# Fitting a nanobody to a bacterial DUF4258 protein

How do you bind a surface where acids, bases and greasy side chains lie side by side? A binder has to cover the hydrophobic patches without stranding a charge away from water or pressing it against another of the same sign. That is the problem posed by our target, a bacterial DUF4258 domain-containing protein.

Here is the target: MTINDIQSKIKSKQYSFSDHAVKRMIKRAIYRHEVEDAINQGEIIEEYPDDKYSPSCLIYGKTSKGRDLHVQVSVPPTTVIITAYEPDPKEWLNCKIRR

And here is our starting nanobody: EVQLVESGGGLVQPGGSLRLSCAASGFTDSEYNMYWVRQAPGKGLEWVATIRGIDGLAYYVDSVKGRFTISRDNAKKSLYLQMNSLRAEDTAVYYCARRRPPYYGNSGGGGDYPYRGQGTLVTVSS

In silico complex, binder last:
Amino acid sequence: MTINDIQSKIKSKQYSFSDHAVKRMIKRAIYRHEVEDAINQGEIIEEYPDDKYSPSCLIYGKTSKGRDLHVQVSVPPTTVIITAYEPDPKEWLNCKIRR
Amino acid sequence: EVQLVESGGGLVQPGGSLRLSCAASGFTDSEYNMYWVRQAPGKGLEWVATIRGIDGLAYYVDSVKGRFTISRDNAKKSLYLQMNSLRAEDTAVYYCARRRPPYYGNSGGGGDYPYRGQGTLVTVSS
Repeated sequence: MTINDIQSKIKSKQYSFSDHAVKRMIKRAIYRHEVEDAINQGEIIEEYPDDKYSPSCLIYGKTSKGRDLHVQVSVPPTTVIITAYEPDPKEWLNCKIRR
Repeated sequence: EVQLVESGGGLVQPGGSLRLSCAASGFTDSEYNMYWVRQAPGKGLEWVATIRGIDGLAYYVDSVKGRFTISRDNAKKSLYLQMNSLRAEDTAVYYCARRRPPYYGNSGGGGDYPYRGQGTLVTVSS
């Protein structure tokens, strides 16, 4: 799976948010346009192809106003935003590498 | 199921070298990020190195930069840690590891490495 495949789904609006993602975004004051910005300008930093519930990956990107976000996204057959958050620098080196 | 088995630990003098190996089974894909972590006596787990699956780039904790090299051989399903210029403070049980997706409740990660092997002991005696 590539970042371009995911970005294509985002741009064509062929994706959805999970209930979990919506609840987390409300709590964290993360808006839909910020998730889209982060994905469209982002890169895949981790992959979870054999996750028990759904194959997925983790994308790091910045919003247009410079906010750093992580977005976990499922991959085929559907594209679903699973969760989103600001990476904690205590847990992430340069927003990209888990420590 | 994923299984990880570390080997190559031992007793070595300061300044010496060791090469740790990790045999992985249940992997079919080179796209996993893989980690080396260590646990010194009486302490928690410390992140040592990461190799990114997507691009093969390596990252290290500052205390081992320039001395340790992480590498992967996808054909052999093996992860390696070359440790040079060893110091007494490198004494620890070393684990190869994987991490869980953020969905599972970590609010930005955490120190959990639920997918790790039994570990291999490295002792650097001064």

Residues are numbered sequentially along each chain, not by an antibody scheme. Every structure and outcome here is computed from a structural model, so take each as plausible but untested.

## CDR2 and the target's last strand

We begin with Thr50Ala, which is expected to reduce affinity. In the starting design, this CDR2 threonine rests against target Ile97. With alanine, the model cannot place the binder reliably, so we have no new contacts to read. Perhaps the smaller side chain gives too little support here. We keep threonine.

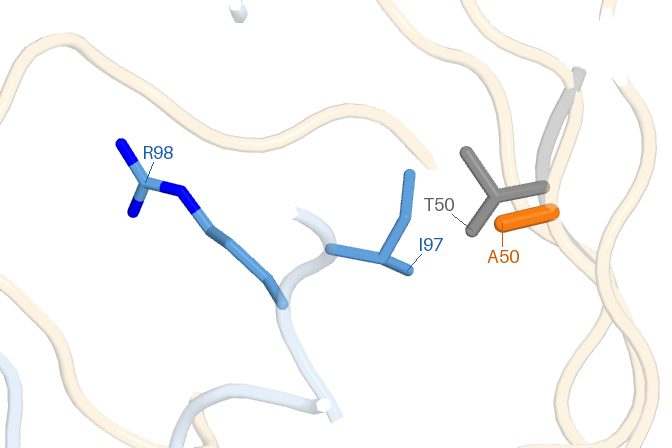
Thr50Ala with target Ile97 and Arg98, showing the old side chain in gray, the new one in orange and target residues in blue. In every panel, a dashed line is a polar contact in that particular model; only those that persist from model to model count as bonds in the text.

## CDR3 and its neighbours

Gly108Leu should leave predicted affinity about where it is. The CDR3 glycine only grazes target Tyr85 and Glu91, and leucine finds no lasting partner, while binder Glu31 slips off target Glu47. The added hydrophobic surface seems to have nothing to cover, so the starting design stands.

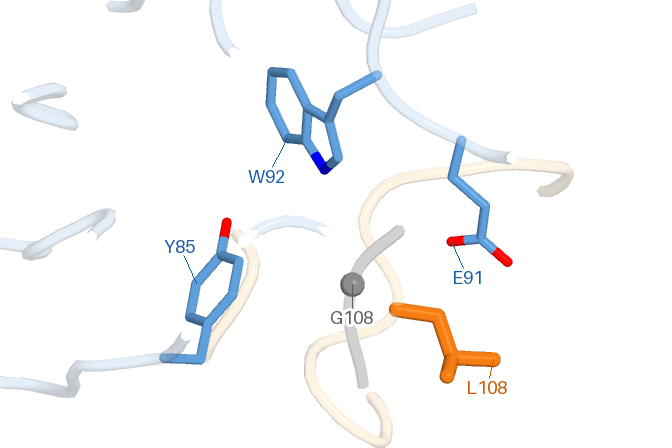
Gly108Leu with target Tyr85, Glu91 and Trp92.

For Tyr104Phe, we again expect little change in affinity. The tyrosine hydrogen-bonds to target Asp51 and lies against both Asp51 and Tyr53. Phenylalanine, lacking the hydroxyl, holds none of these contacts steadily. The contacts do not explain why that loss costs so little. Tyrosine stays.

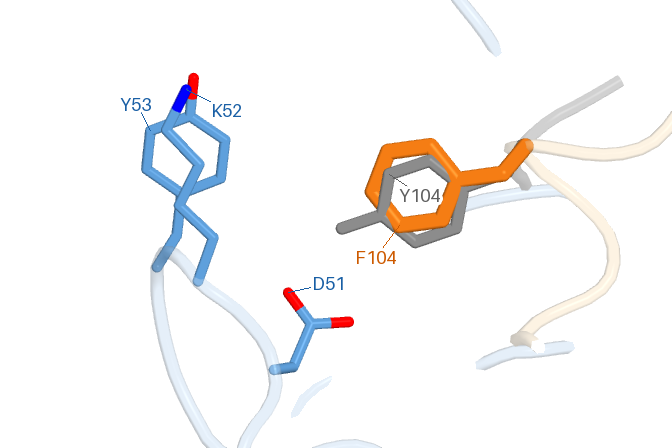
Tyr104Phe with target Asp51, Lys52 and Tyr53.

The double variant Tyr103Lys/Tyr113Met is expected to bind about as well as the start. Binder Tyr103 touches target His20 and Ile82 and makes a backbone hydrogen bond to Gln72. Lysine keeps the last two and trades His20 for a salt bridge with target Asp51. Methionine loses the faint contact of Tyr113 with target Arg99.

Elsewhere, binder Gly108 and Gly109 gain backbone hydrogen bonds, while binder Glu31 and Tyr104 lose some packing. Gains and losses may cancel, and neither edit is kept.

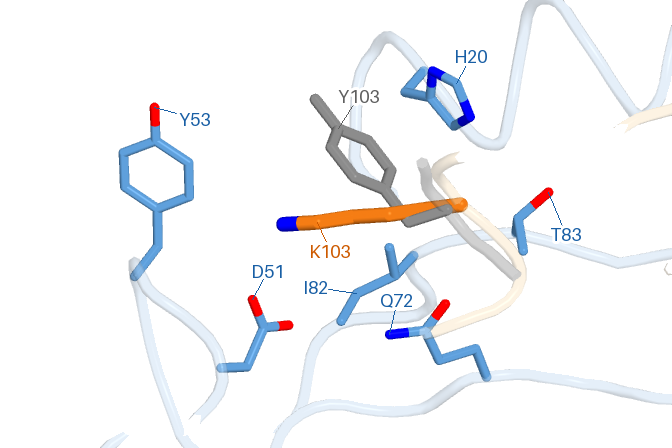
Tyr103Lys among target residues including His20, Asp51, Gln72 and Ile82.

Gly111Lys has no appreciable effect on predicted affinity. You might imagine a salt bridge with target Glu91, but lysine merely brushes that residue, as glycine does. Binder Asn33 also loses its contact with target Glu46. We retain glycine.

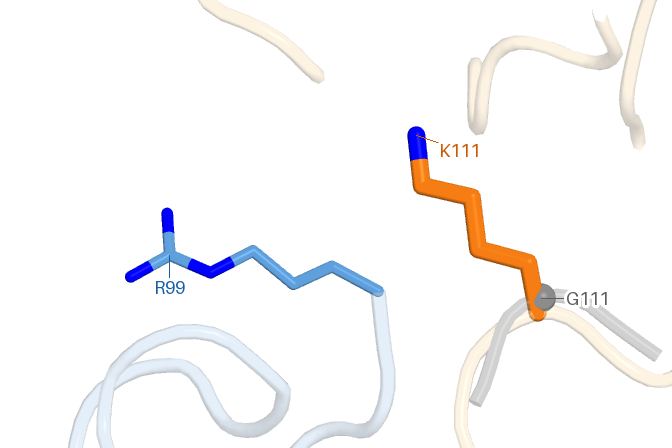
Gly111Lys with target Arg99.

Over in CDR1, Tyr35Pro is expected to leave affinity much the same. The tyrosine ring leans on target Arg98, whereas proline makes no persistent contact, and binder Tyr32 lets go of target Pro49. Those contacts appear dispensable in this setting, but the edit is not carried forward.

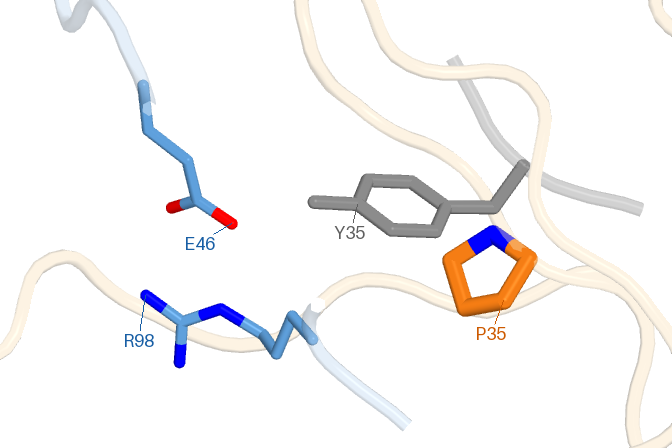
Tyr35Pro with target Glu46 and Arg98.

Back in CDR3, predicted affinity holds level with Tyr113Trp. The larger ring turns a glancing contact with target Arg99 into real packing. Aromatic rings often pair well with arginine, yet here the closer contact brings no evident benefit. The start is still the best design so far.

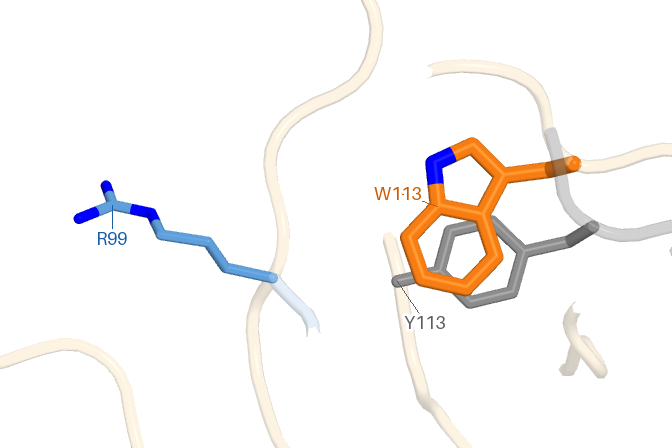
Tyr113Trp with target Arg99.

Gly105Tyr is expected to enhance affinity. Glycine skims target Arg24, and tyrosine makes only light contact with target Arg24, Arg28 and Arg98. The clearer change is next door, where binder Asn106 gains a hydrogen bond to Arg24 and a backbone hydrogen bond to Arg28. Replacing a flexible glycine may settle the loop against the target's helix. This becomes the best design so far.

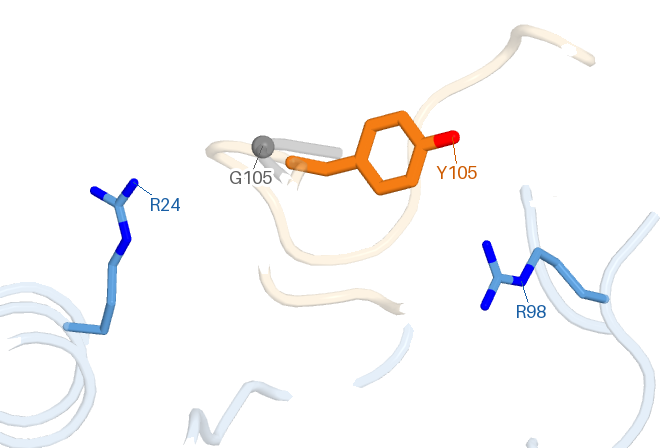
Gly105Tyr with target Arg24 and Arg98.

## Around target Tyr48 and Asp51

With Ile54His/Pro101Lys, we expect sharply reduced affinity. Binder Ile54, in CDR2, sits against target Ile44, and binder Pro101 against target Tyr48. Both edits put polar groups at hydrophobic contacts, and the model finds no dependable binding arrangement. We cannot divide the blame between them, and both are dropped.

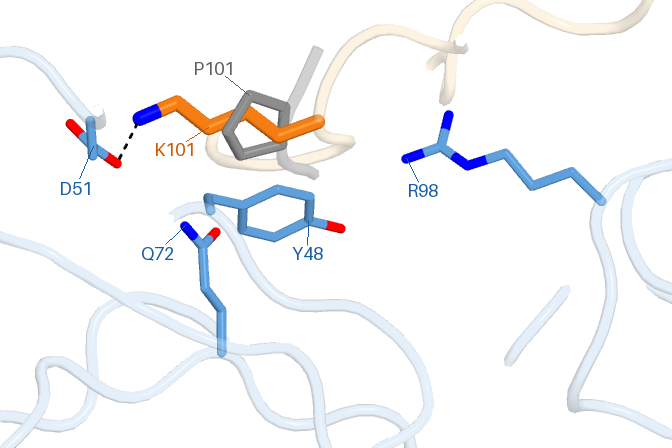
Pro101Lys with target Tyr48, Asp51, Gln72 and Arg98.

Pro101Arg/Tyr113Phe is also expected to reduce affinity greatly. Arginine replaces the proline on target Tyr48, and phenylalanine removes the hydroxyl of Tyr113, which in the best design so far hydrogen-bonds to the backbone of target Arg99. The new complex is too uncertain to interpret, and we discard it. This variant and the previous one both put a long cation in place of a rigid proline, which casts suspicion on that change, though neither isolates it.

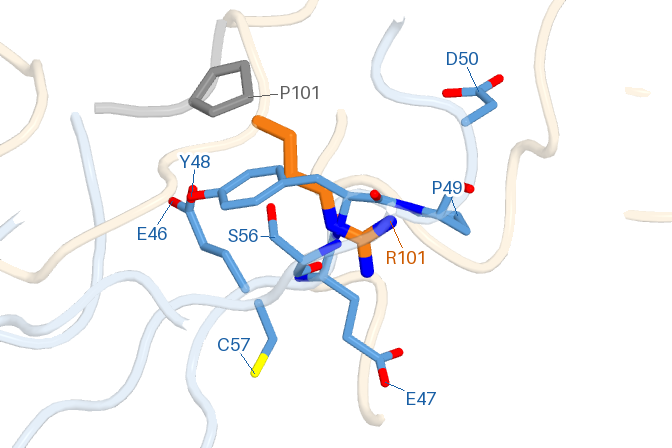
Pro101Arg laid onto the earlier design's pose, with target residues including Glu46, Tyr48 and Asp50.

Tyr103Asn makes little difference to expected affinity. Asparagine gives up target His20 but keeps the contact with Ile82 and the backbone hydrogen bond to Gln72. It also adds packing and another hydrogen bond with Gln72, which may compensate for the missing ring. We stay with tyrosine.

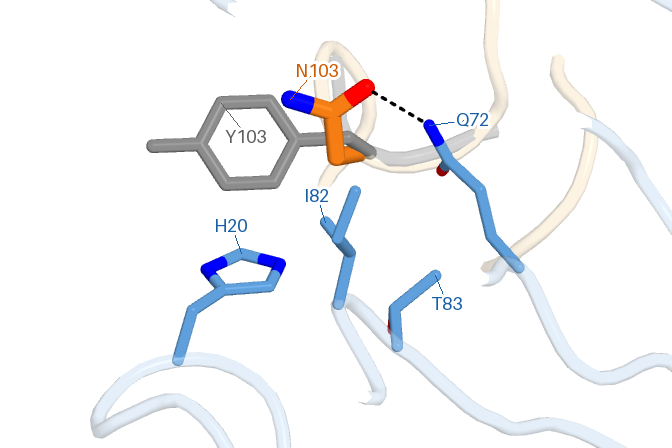
Tyr103Asn with target His20, Gln72, Ile82 and Thr83.

Arg100Asp, a charge reversal, is expected to enhance affinity greatly. Both residues make a backbone hydrogen bond to target Arg98, and aspartate even comes close to the like charge of target Asp51. Meanwhile, binder Thr28 gains a backbone hydrogen bond to target Asp50, and binder Thr50 leaves target Ile97.

These contacts do not readily explain so large a gain. One possibility is that breaking up the binder's run of three arginines, at positions 98 to 100, eases repulsion within the loop and with the target's basic tail. We carry Asp100 forward alongside Tyr105.

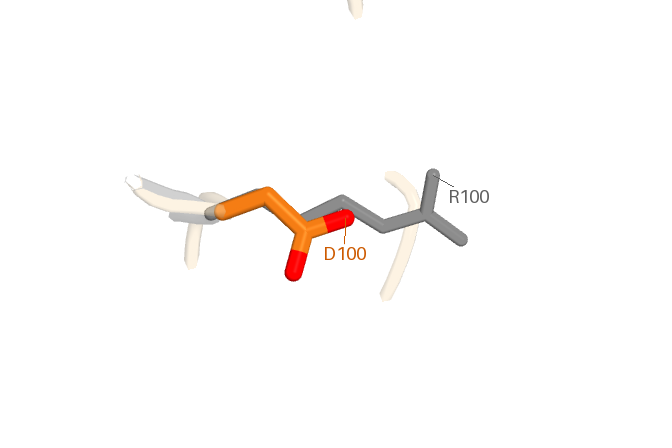
Arg100Asp, with no target residue close enough to be drawn.

## CDR1 and the acidic strand

Glu31His/Asn33Ser is expected to enhance affinity further. Binder Glu31 sits near target Glu47, acid against acid. Histidine replaces that pairing with a hydrogen bond and keeps the contact with target Pro49. Serine, however, hardly reaches target Glu46, which Asn33 both touches and hydrogen-bonds to, and binder Ile54 comes away from target Ile44. Relief of repulsion is a plausible explanation, but the edits arrive together and share the credit. Both join the best design so far.

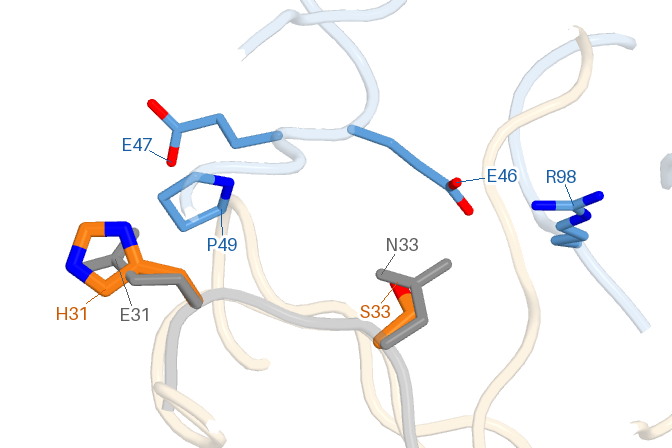
Glu31His/Asn33Ser with target Glu46, Glu47, Pro49 and Arg98.

At the first of those positions, His31Lys leaves predicted affinity essentially unchanged. Lysine still rests on target Pro49, but loses the hydrogen bond to Glu47 and forms no salt bridge. That particular bond therefore seems unnecessary, and simply avoiding an acid may matter more. Histidine remains.

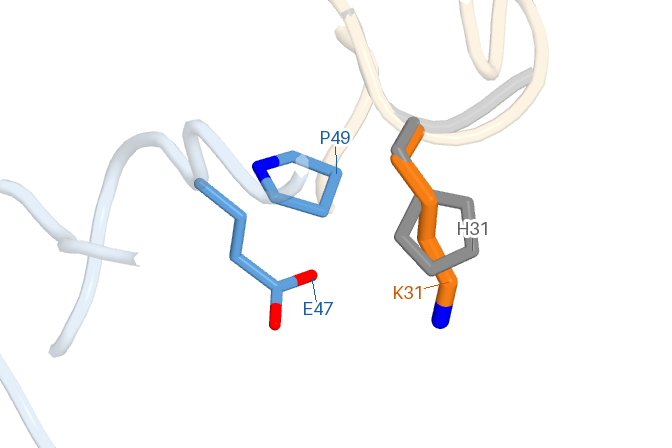
His31Lys with target Glu47 and Pro49.

## Along the CDR3 loop

Gly110Asn is expected neither to enhance nor to reduce affinity. Glycine has only a marginal contact with target Glu91, and asparagine finds no steady partner, although binder Arg52 gains a hydrogen bond to the backbone of target Ile45. As at binder positions 108 and 111, a new side chain seems to add little, so we keep glycine.

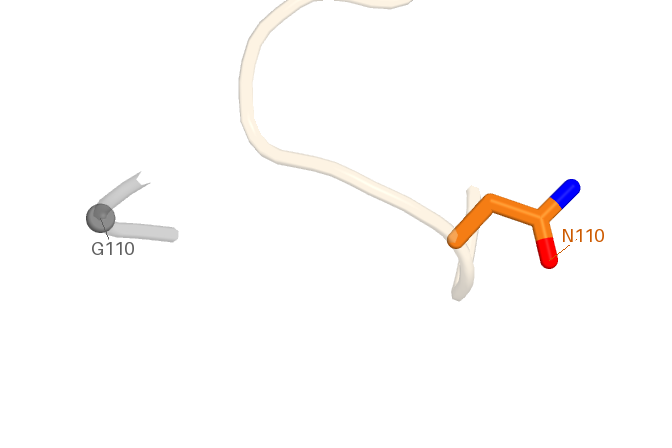
Gly110Asn, with the old binder laid onto the new pose and no target residue close enough to be drawn.

For Pro101Asn/Tyr103Asn, the expectation is reduced affinity. Proline touches target Tyr48 and Asp51, and Asn101 keeps the first contact while hydrogen-bonding to Asp51. Asn103, though, loses the tyrosine's hold on target His20, Tyr53, Gln72 and Ile82. Binder Tyr104 also releases Asp51, while binder Thr28 picks up target Pro49.

Recall that Tyr103Asn alone is tolerated in an earlier design. Proline may therefore hold its neighbours in position, although the cost could also come from combining the edits. We keep neither.

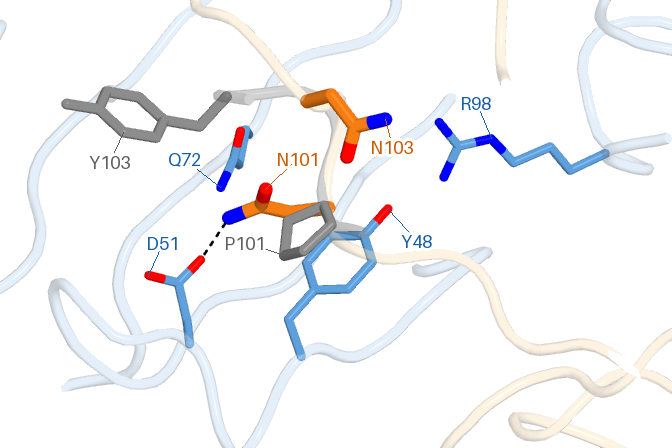
Pro101Asn/Tyr103Asn, with the old binder laid onto the new pose, beside target Tyr48, Asp51, Gln72 and Arg98.

## The whole interface

The best design overall carries Glu31His/Asn33Ser/Arg100Asp/Gly105Tyr, which together are expected to enhance affinity greatly over the start.

Here is its sequence: EVQLVESGGGLVQPGGSLRLSCAASGFTDSHYSMYWVRQAPGKGLEWVATIRGIDGLAYYVDSVKGRFTISRDNAKKSLYLQMNSLRAEDTAVYYCARRDPPYYYNSGGGGDYPYRGQGTLVTVSS

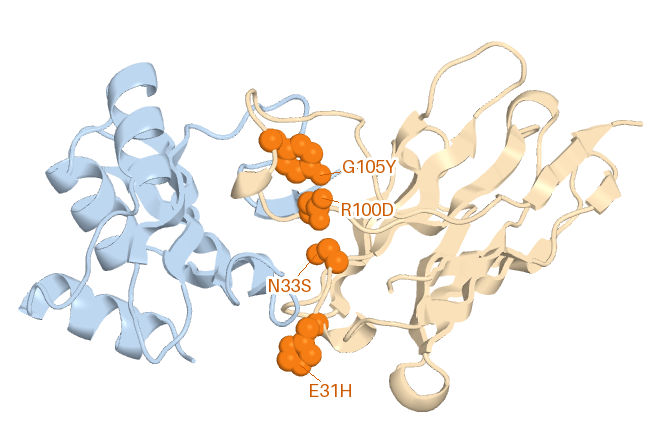
The whole final complex, with the target pale blue, the binder pale orange and the side chains that differ from the start as orange spheres.

So what does this target want? The predictions favor a ring-rich CDR3 core, with binder Pro101 and Pro102 on target Tyr48, and Pro102 also reaching Leu58 and Tyr85. Binder position 103 bonds through its backbone to target Gln72 and can accept a polar side chain, while position 104 takes tyrosine or phenylalanine. Tyrosine is preferred to glycine at 105, with neighbouring Asn106 bonding to target Arg24 and Arg28. Binder Tyr35, Trp47, Thr50, Tyr59 and Tyr113 line the target's tail, from Ile97 to Arg99.

As for charge, the predictions strongly favor aspartate over arginine at binder position 100. Facing the acidic strand, they favor histidine or lysine at 31 together with serine at 33. They offer no reward for the side chains tried at binder positions 108, 110 and 111. They argue against trimming Thr50 to alanine and, on the evidence of paired edits only, against replacing Pro101, especially with a long, positively charged side chain.